Designing a nanobody against a Caldilineaceae phosphatase

A protein surface that mixes greasy side chains with exposed backbone poses two problems at once: a binder has to fit the nonpolar shapes, and it has to replace the hydrogen bonds that polar groups lose when water is displaced. This site, on a phosphatase from an unclassified member of the Caldilineaceae, is such a surface, with a helical stretch lying beside a strand.

Target sequence: MDIKELAAGNGTIGVTTCPGILATPGDTRSPADRLVADLQNLLDWGTTALVTLLEDVEFEILNVQDLGSTAMAVGMTWIHLPIADHTVPGEWFENLWPPYSTVLCGMLVEGKKVTIHSRSGYERNGMVAARLLIEAGLSADEALAQARTLAADILLDEVRVNWVLKGQSHA

Starting nanobody, 117 residues: QVQLVESGGGLVQAGDSLRLSCAASGRLDDILFMGWFRQAPGKERERVASIILSSDSTDYADSVKGRFTISRDNAKRTLYLQMNTLKPEDTAVYYCAAFDNTFRPYWGQGTQVTVSS

The predicted pose of the binder on its target:
């Protein structure tokens, strides 16, 4: 599977689409075997923590209900931080995010790799990756520039950019 | 399965101190951090203090910095909130919370703290 890399000081943020949802041409594996293989590829790349941004309903829609348990069984720390697909997180998320960010930044400072995924695009995972880069010590300009390399035309809207910039006051 | 039970709330005067306790039971293996939250009448629940279990790193809301201290005792599986120099605006129900890897907290039932002027 394709893993895009962002430099986070000593560590690395990997950014990818949902494990297990894409079959390559000629792929005869079951959906479950594909999920295990994709998660093993993330582990082999060096993922210490896998951050899943899917909402609860998306696990059923994508048929990846075993994603978290499978990630842990192959040896990754699994963290589920649900983000709605067409908006930015609200105040409830902001109340809880600082301790989760501190855990993830601690891994990055130690030179570990944190992988963030959403469904099939790069808007949610890119937004969270940019915010985490800021909280890990990058300037806002550098964090946005890195995250914008993930796909064409992401993180251009004011609402998502302003949410990313909140990382400057939580760093 | 984590269960949290708060105690130590009460009615106090402004300027007093109070210590809240939270007894934790069940499996803490997947808990990333614990914290104290509070909810005043007509307001949203807000974070007061948190502690990262792997490092004991602490964080405080600006409104309580310098007055409140979060700590824990691993042997007793207990989280504490020492509240000094209490003000009427600290009046709220205080909740202990534990947060696992799924962004959904385990909550205690809450303990009332009332600070009269």
């Amino acid at each position: 599977m394709d893993i895009k890399e962002l430099a986070a000081g000593n560590g690395t943020i990997g950014v990818t689409t949902c494990p297990g949802i894409l079959a390559t041409p000629g792929d005869t594996r079951s959906p479950a075997d594909r999920l295990v293989a994709d998660l093993q590829n993330l582990l082999d790349w060096g993922t210490t923590a896998l951050v899943t941004l899917l909402e609860d309903v998306e696990f059923e829609i994508l048929n990846v209900q075993d994603l978290g348990s499978t990630a842990m069984a192959v040896g990754m720390t699994w963290i589920h931080l649900p983000i709605a697909d067409h908006t930015v997180p609200g105040e409830w998320f902001e109340n809880l995010w600082p301790p989760y960010s501190t855990v993830l930044c601690g891994m990055l400072v130690e030179g570990k790799k944190v992988t963030i995924h959403s469904r099939s695009g790069y808007e949610r995972n890119g937004m969270v990756a940019a915010r985490l880069l800021i909280e890990a010590g990058l300037s806002a300009d550098e964090a946005l520039a890195q995250a914008r390399t993930l796909a064409a035309d992401i993180l251009l809207d004011e609402v998502r950019v302003n949410w990313v910039l909140k990382g400057q006051s939580h760093a | 399965q984590v269960q949290l039970v708060e105690s130590g709330g009460g009615l106090v005067q402004a300027g007093d101190s109070l210590r809240l306790s939270c007894a934790a039971s069940g499996r803490l293996d997947d808990i990333l951090f614990m914290g104290w939250f509070r909810q005043a009448p007509g307001k949203e629940r807000e974070r007061v203090a948190s502690i990262i279990l792997s490092s004991d790193s602490t964080d405080y809301a600006d409104s309580v910095k310098g007055r409140f201290t979060i700590s824990r005792d691993n042997a007793k599986r207990t989280l504490y909130l020492q509240m000094n120099t209490l003000k009427p605006e600290d009046t709220a129900v205080y909740y202990c919370a534990a947060f696992d890897n799924t962004f959904r907290p385990y909550w205690g039932q809450g303990t009332q703290v009332t600070v009269s002027s």

Every structure and change in binding described here is a computational prediction, and none has been checked by experiment. Residues are numbered sequentially along each chain, not by an antibody scheme. Target residues are labelled as such, and all others belong to the binder, whose three binding loops are CDR1, CDR2 and CDR3. Each mutant is compared with the baseline, the best design so far.

Is a mutant with Phe33 to Lys and Phe103 to Tyr worth synthesizing for tighter binding? Phe33 in CDR1 rests on target Pro99 and Tyr100, while Phe103 in CDR3 sits among target Leu81, Pro82, Phe93, Leu96 and Tyr100. No, it is predicted to bind far worse, and no reliable complex emerges. Placing a charge and a hydroxyl against largely nonpolar surfaces is probably costly.

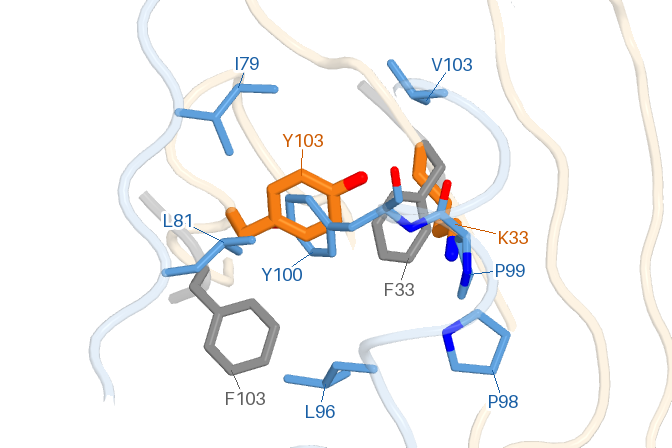
Phe33 to Lys and Phe103 to Tyr, laid onto the earlier pose, with old side chains gray, new ones orange, and target residues including Leu96, Pro99 and Tyr100 blue. Only one of the repeated predictions is pictured each time, with dashes for its possible hydrogen bonds; the description keeps to bonds found in a majority of the models.

Could Ser57 to Lys and Asp100 to Phe give the binder a tighter hold? Ser57 in CDR2 has no steady contact, and Asp100 in CDR3 hydrogen-bonds through its backbone to target Tyr100. Yes, the predicted hold is tighter, and this mutant becomes the baseline. Lys57 reaches target Thr102, while Phe100 only grazes target Tyr100. Framework residues Phe37 and Arg47 gain contacts with target Trp92 and Asn95, respectively, although Asn101 loses its hydrogen bond to target Trp78. The wider footprint may explain the gain.

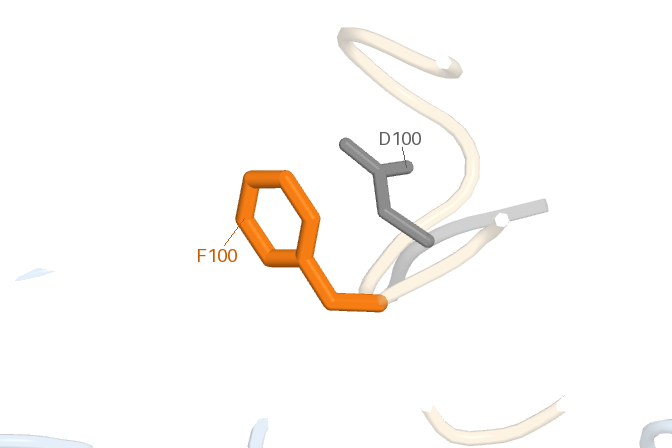
Asp100 to Phe, with no target residue near enough to be drawn.

How would Phe33 to Trp and Phe99 to Lys change engagement with the target? Phe33 covers target Pro99 and Tyr100, and Phe99 in CDR3 leans on target Leu96. Predicted engagement weakens sharply, leaving no dependable pose. Tryptophan may not fit, and lysine brings a charge to a hydrophobic contact.

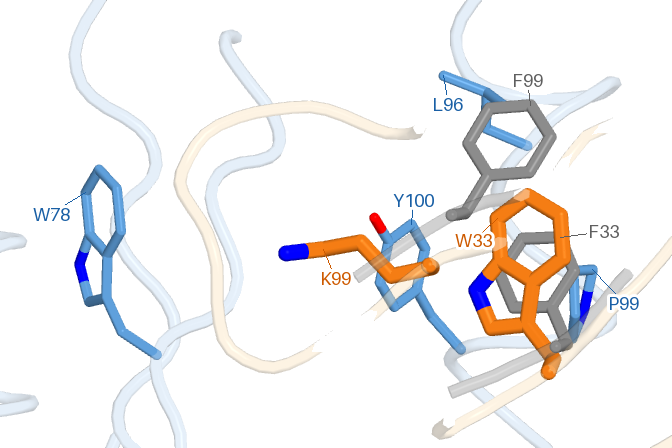
Phe33 to Trp and Phe99 to Lys, beside target Trp78, Leu96, Pro99 and Tyr100.

Is it worth making Phe33 to Tyr with Thr102 to Val? Phe33 lies against target Pro99 and Tyr100, and the binder's Thr102, in CDR3, bonds to that tyrosine through its backbone. No, this mutant is expected to bind worse. Val102 keeps the bond, but the pose shifts: Tyr33 leaves target Tyr100 for target Thr102 and Val103, and Phe37 loses target Trp92 and Leu96. A new salt bridge from Lys57 to target Glu110 apparently cannot compensate.

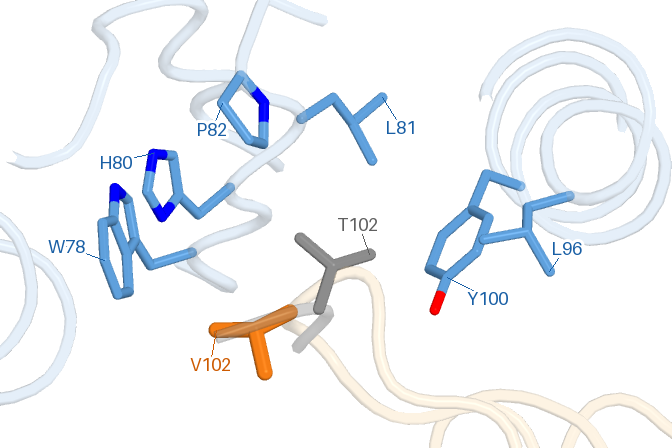
Thr102 to Val, with target Trp78, His80, Leu81 and Tyr100.

Could Phe100 to Tyr and Asn101 to Asp tighten the hold? Both CDR3 residues make only glancing contact, Phe100 with target Tyr100 and Asn101 with target Trp78 and His80. No, the modelled hold stays similar, so the baseline stands. The new tyrosine still just brushes target Tyr100, and Asp101 skims target Met72, Thr77, Trp78 and Ile79. One set of marginal contacts seems to replace another.

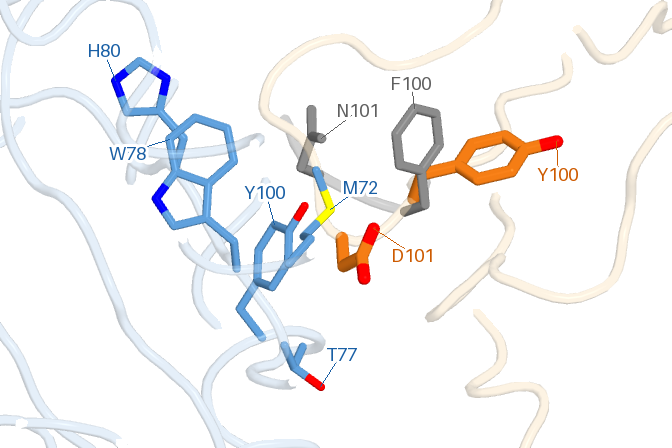
Phe100 to Tyr and Asn101 to Asp, near target Met72, Thr77, Trp78 and Tyr100.

What would Phe99 to Leu and Asn101 to Lys do to engagement? Phe99 presses on target Leu96, while Asn101 hovers by target Trp78 and His80. Computed engagement is much weaker, with no trustworthy pose to inspect. Losing the ring may spoil the packing, though the lysine could also contribute.

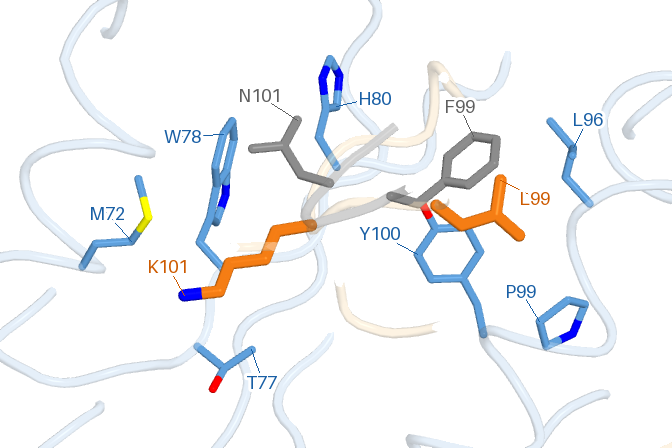
Phe99 to Leu and Asn101 to Lys, with target Trp78, His80 and Leu96.

Would Leu32 to Ile with Asn101 to Tyr merit synthesis? Leu32 in CDR1 spans target Ile79 and Tyr100, and Asn101 lightly touches target Trp78 and His80. No, weaker binding is predicted. Tyr101 meets target Trp78 and pairs its backbone with that of target His80, but Ile32 trades target Tyr100 for Val103, and Arg47 loses a bond to target Asn95. Isoleucine branches closer to the backbone than leucine, which may alter the fit.

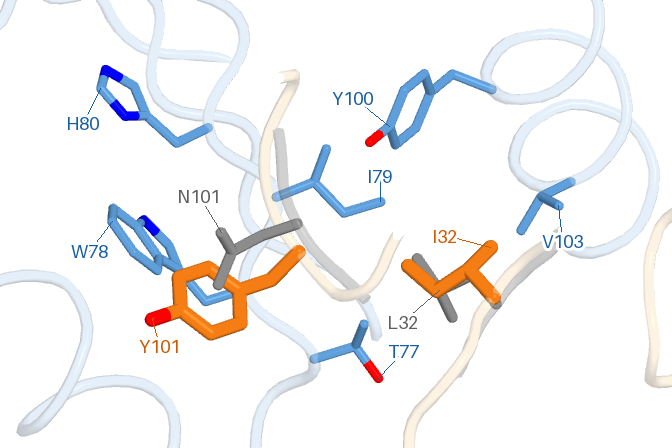
Leu32 to Ile and Asn101 to Tyr, beside target Trp78, Ile79, His80 and Val103.

Could Leu32 to Ile give a firmer grip when paired with Asn101 to Glu? Again, Leu32 starts on target Ile79 and Tyr100, with Asn101 at the fringe of the target strand. No, the predicted grip is looser. Ile32 keeps only target Tyr100, Glu101 lies against target Thr77, and the binder's Thr102 loses its backbone bond to target Tyr100. In both mutants isoleucine drops one of leucine's partners, suggesting a poorer shape for this spot.

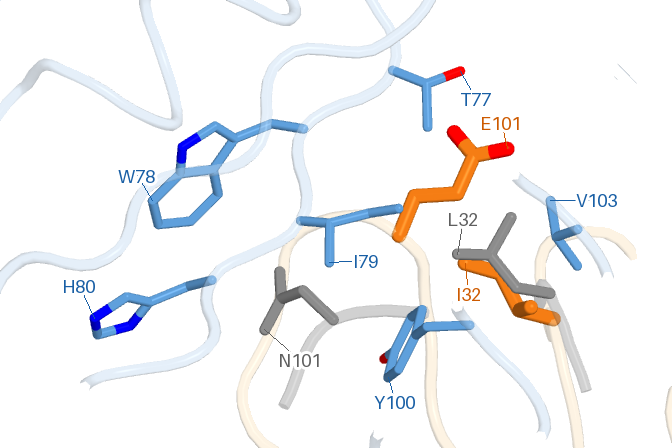
Leu32 to Ile and Asn101 to Glu, beside target Thr77, Ile79 and Tyr100.

How would engagement respond to Phe33 to Tyr and Phe100 to Trp? Phe33 sits on target Pro99 and Tyr100, and Phe100 scarcely reaches the latter. Engagement weakens in the prediction. Tyr33 keeps both contacts and adds a hydrogen bond to the backbone of target Leu96, and the Trp100 backbone bonds to target Tyr100, but Phe37 leaves target Trp92. New hydrogen bonds may gain little when they merely replace bonds to water.

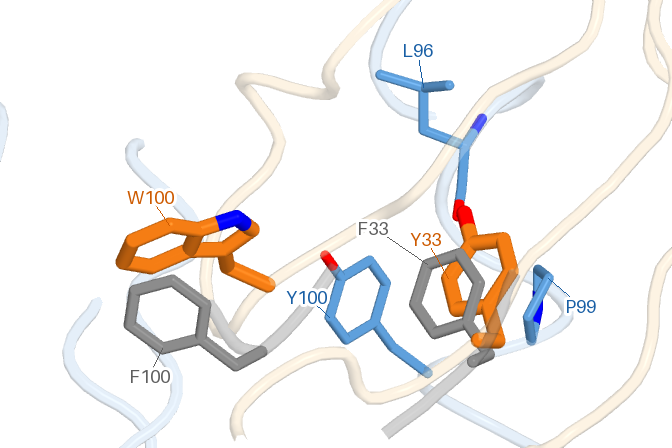
Phe33 to Tyr and Phe100 to Trp, with target Leu96, Pro99 and Tyr100.

Is Phe33 to Trp with Phe99 to Ile a candidate for synthesis? Between them, the two phenylalanines cover target Leu96, Pro99 and Tyr100. No, predicted binding is far worse, and no convincing complex forms. Enlarging one side chain while shrinking the other plausibly disrupts their joint fit against the helix.

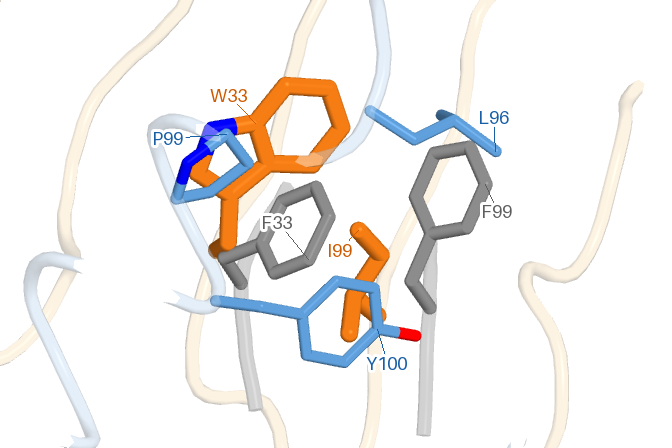
Phe33 to Trp and Phe99 to Ile, near target Leu96, Pro99 and Tyr100.

Might Ser50 to Arg and Phe103 to Leu strengthen the hold? Ser50 in CDR2 touches target Pro99, while Phe103, in this baseline, only grazes target His80. No, the hold is predicted to be much looser, and the binder cannot be placed reliably. A long, charged arginine may not fit where serine sits, but the leucine's share is unknown.

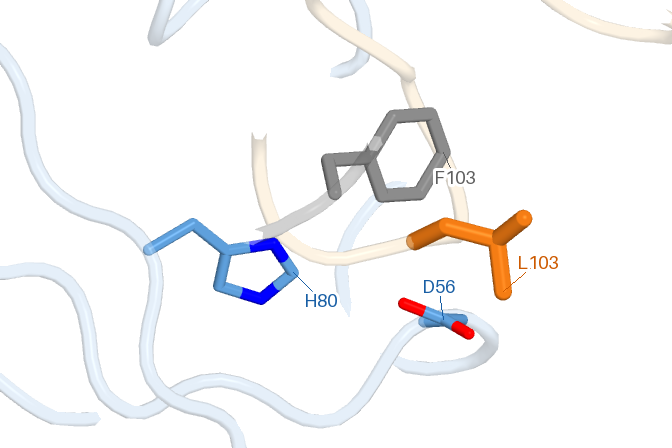
Phe103 to Leu, with target Asp56 and His80.

How would Ser50 to Leu and Phe99 to Met affect engagement? Ser50 contacts target Pro99, and Phe99 contacts target Leu96. Modelled engagement falls steeply. Both replacements keep those partners, yet Leu32 loses target Tyr100, Phe37 loses target Trp92, and Arg47 loses a bond to target Asn95. The altered shapes seem to unsettle the surrounding interface.

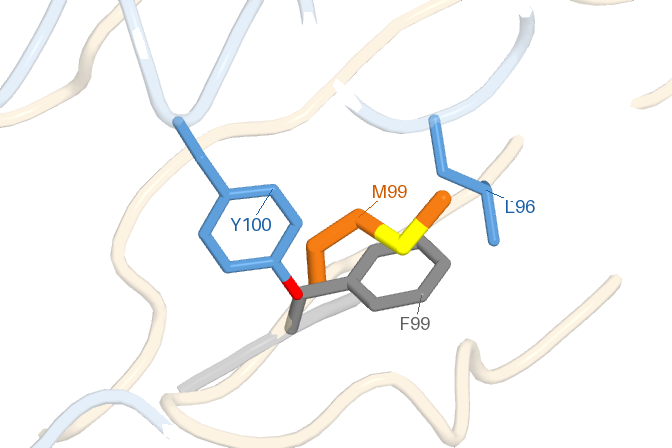
Phe99 to Met, beside target Leu96 and Tyr100.

Is a mutant with Leu32 to Trp and Phe33 to His worth making? These CDR1 neighbours share target Tyr100, with Leu32 also on target Ile79 and Phe33 on target Pro99. No, it is expected to bind far worse. Those contacts survive, and Trp32 adds target Thr77 and Val103, but Arg47 loses target Pro98, Pro99 and a bond to target Asn95. The extra bulk may disturb the framework's fit, and the more polar histidine may suit this patch poorly.

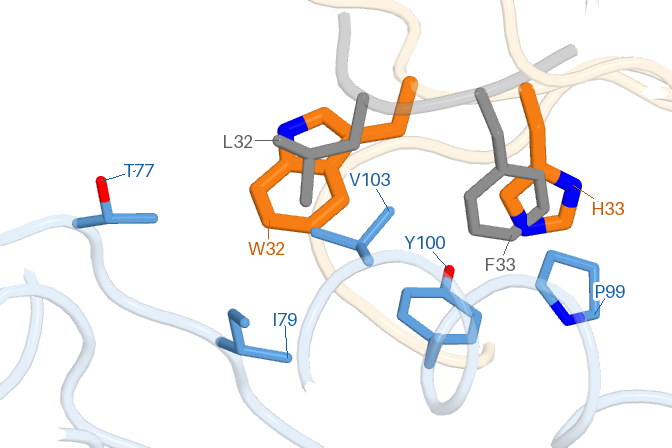
Leu32 to Trp and Phe33 to His, with target Thr77, Ile79, Pro99 and Tyr100.

Could Asp30 to Gly and Phe103 to Met give a tighter hold? Asp30 in CDR1 has no lasting target contact, and Phe103 just skims target His80. Yes, the predicted hold is far tighter, and both mutations enter the baseline. Met103 nestles among target Leu81, Phe93, Leu96 and Tyr100, and Asn101 regains its hydrogen bond to the backbone of target Trp78. Flexible methionine probably adapts well to this hydrophobic pocket, although Gly30 may help indirectly by removing a charge or freeing its loop.

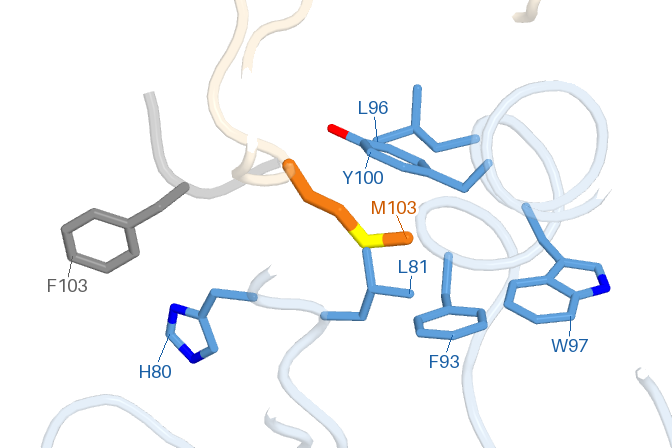
Phe103 to Met, with the old binder laid onto the new pose, among target Leu81, Phe93, Leu96 and Tyr100.

How would Phe33 to Leu and Ser50 to Asn alter engagement? Both original residues touch target Pro99, and Phe33 also meets target Tyr100. Predicted engagement weakens. The binder shifts, with Leu33 now on target Pro99, Thr102 and Val103, Asn50 hardly reaching target Thr102, and Phe37 off target Trp92 and Leu96. The original pair may help keep the binder aligned on the helix.

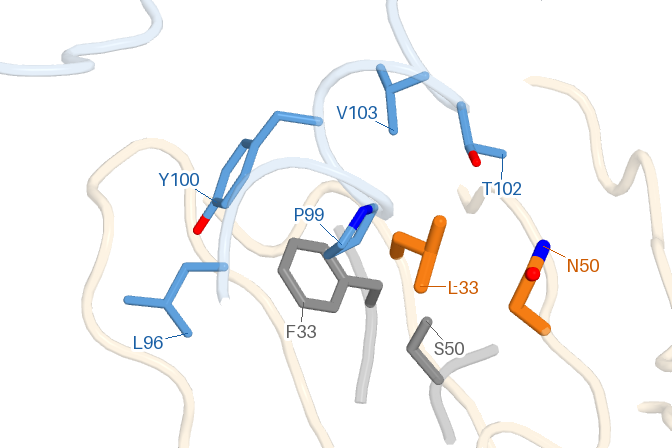
Phe33 to Leu and Ser50 to Asn, near target Pro99, Tyr100, Thr102 and Val103.

Would Phe99 to Tyr with Asn101 to Tyr be worth synthesizing? Phe99 rests on target Leu96, and Asn101 hydrogen-bonds to the backbones of target Trp78 and His80. No, computed binding is far worse. Tyr99 adds target Tyr100, and Tyr101 touches target Met72 and Trp78 while keeping the bond to target His80. However, Leu32 loses target Tyr100 and Phe37 loses target Trp92, perhaps because the extra hydroxyl at position 99 is hard to accommodate.

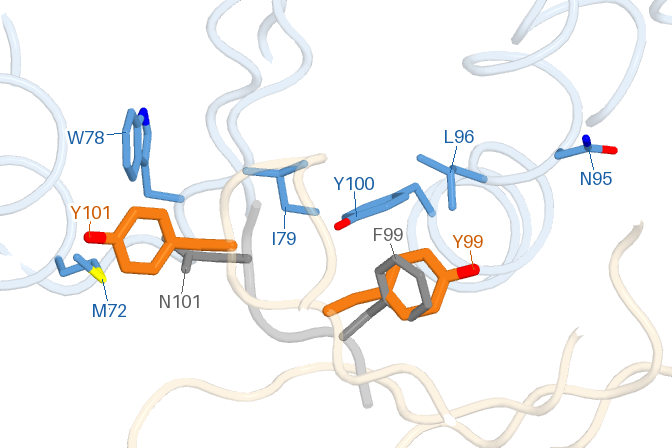
Phe99 to Tyr and Asn101 to Tyr, with target Met72, Trp78, Leu96 and Tyr100.

Could Phe100 to Asp and Asn101 to Tyr firm up the hold? The Phe100 backbone bonds to target Tyr100, and Asn101 bonds to target Trp78 and His80. Yes, a tighter hold is predicted, making this the baseline. Asp100, the starting residue, keeps the backbone bond, so a ring seems unnecessary there. Tyr101 lies across target Thr77 and Ile79, still paired with the target His80 backbone, while Leu32 moves from target Ile79 to target Pro99 and Val103. This arrangement may cover the strand and helix better.

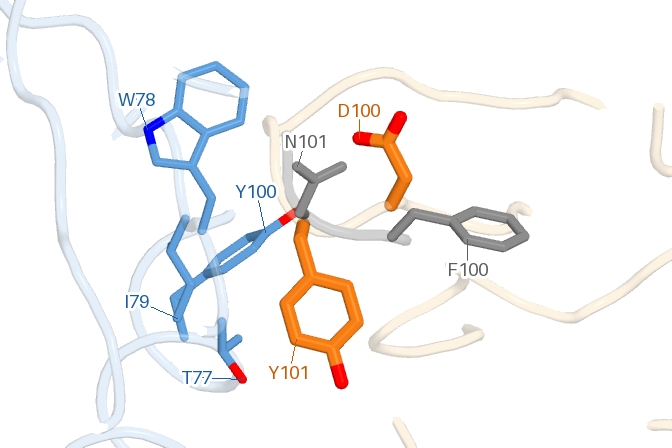
Phe100 to Asp and Asn101 to Tyr, beside target Thr77, Trp78, Ile79 and Tyr100.

How would Phe99 to Leu and Met103 to Phe change engagement? Phe99 now contacts target Trp92 and Leu96, and Met103 occupies the pocket of target Leu81, Phe93, Leu96 and Tyr100. Engagement is predicted to weaken greatly. Phe103 keeps the pocket contacts and adds target Trp97, but Leu99 touches only target Pro99, and Leu32 slips from the helix back to target Ile79. Lost packing at position 99 is a plausible cause, though the two mutations cannot be separated.

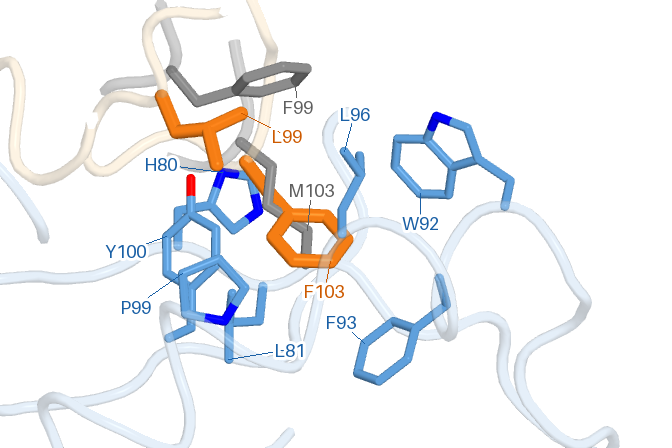
Phe99 to Leu and Met103 to Phe, with target Leu81, Trp92, Phe93 and Leu96.

The best design overall carries Asp30 to Gly, Ser57 to Lys, Asn101 to Tyr and Phe103 to Met. Its interface is modelled with confidence, and it is predicted to bind far better than the starting nanobody.

Final sequence: QVQLVESGGGLVQAGDSLRLSCAASGRLDGILFMGWFRQAPGKERERVASIILSSDKTDYADSVKGRFTISRDNAKRTLYLQMNTLKPEDTAVYYCAAFDYTMRPYWGQGTQVTVSS

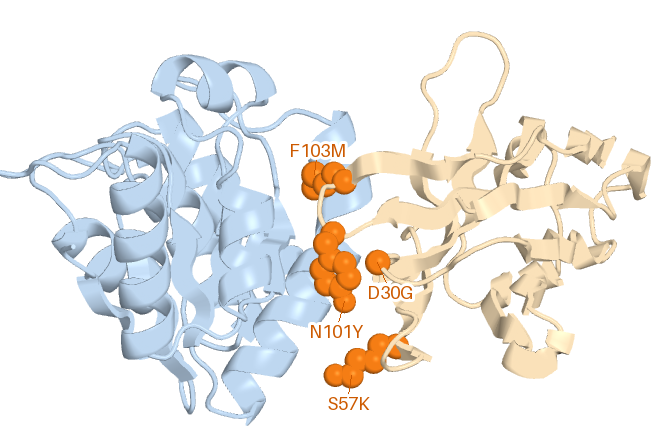
The whole final complex, with the target pale blue, the binder pale orange, and side chains that differ from the start shown as orange spheres.

The predictions favor a binder that fits closely shaped nonpolar side chains against the target's helical stretch from Trp92 to Val103. That means Leu32 and Phe33 on target Pro99 and Tyr100, Phe99 and framework Phe37 on target Trp92 and Leu96, and a flexible Met103 in the pocket beside target Leu81 and Phe93. Around this core they favor a small Ser50, Ile52 and Lys57 against target Thr102, and Arg47 hydrogen-bonded to target Asn95. Position 100 contributes through its backbone and accepts quite different side chains. Tyr101 can cover the target strand, though it is favored only in the mutant that also has Asp100 and Met103.

The predictions argue against replacing Leu32, Phe33 or Phe99, even with close relatives, and against enlarging Ser50. Because the mutations come in pairs, these are recurring patterns rather than isolated effects. New local contacts are a poor guide on their own, since they often come with lost packing elsewhere, especially between Phe37 and target Trp92.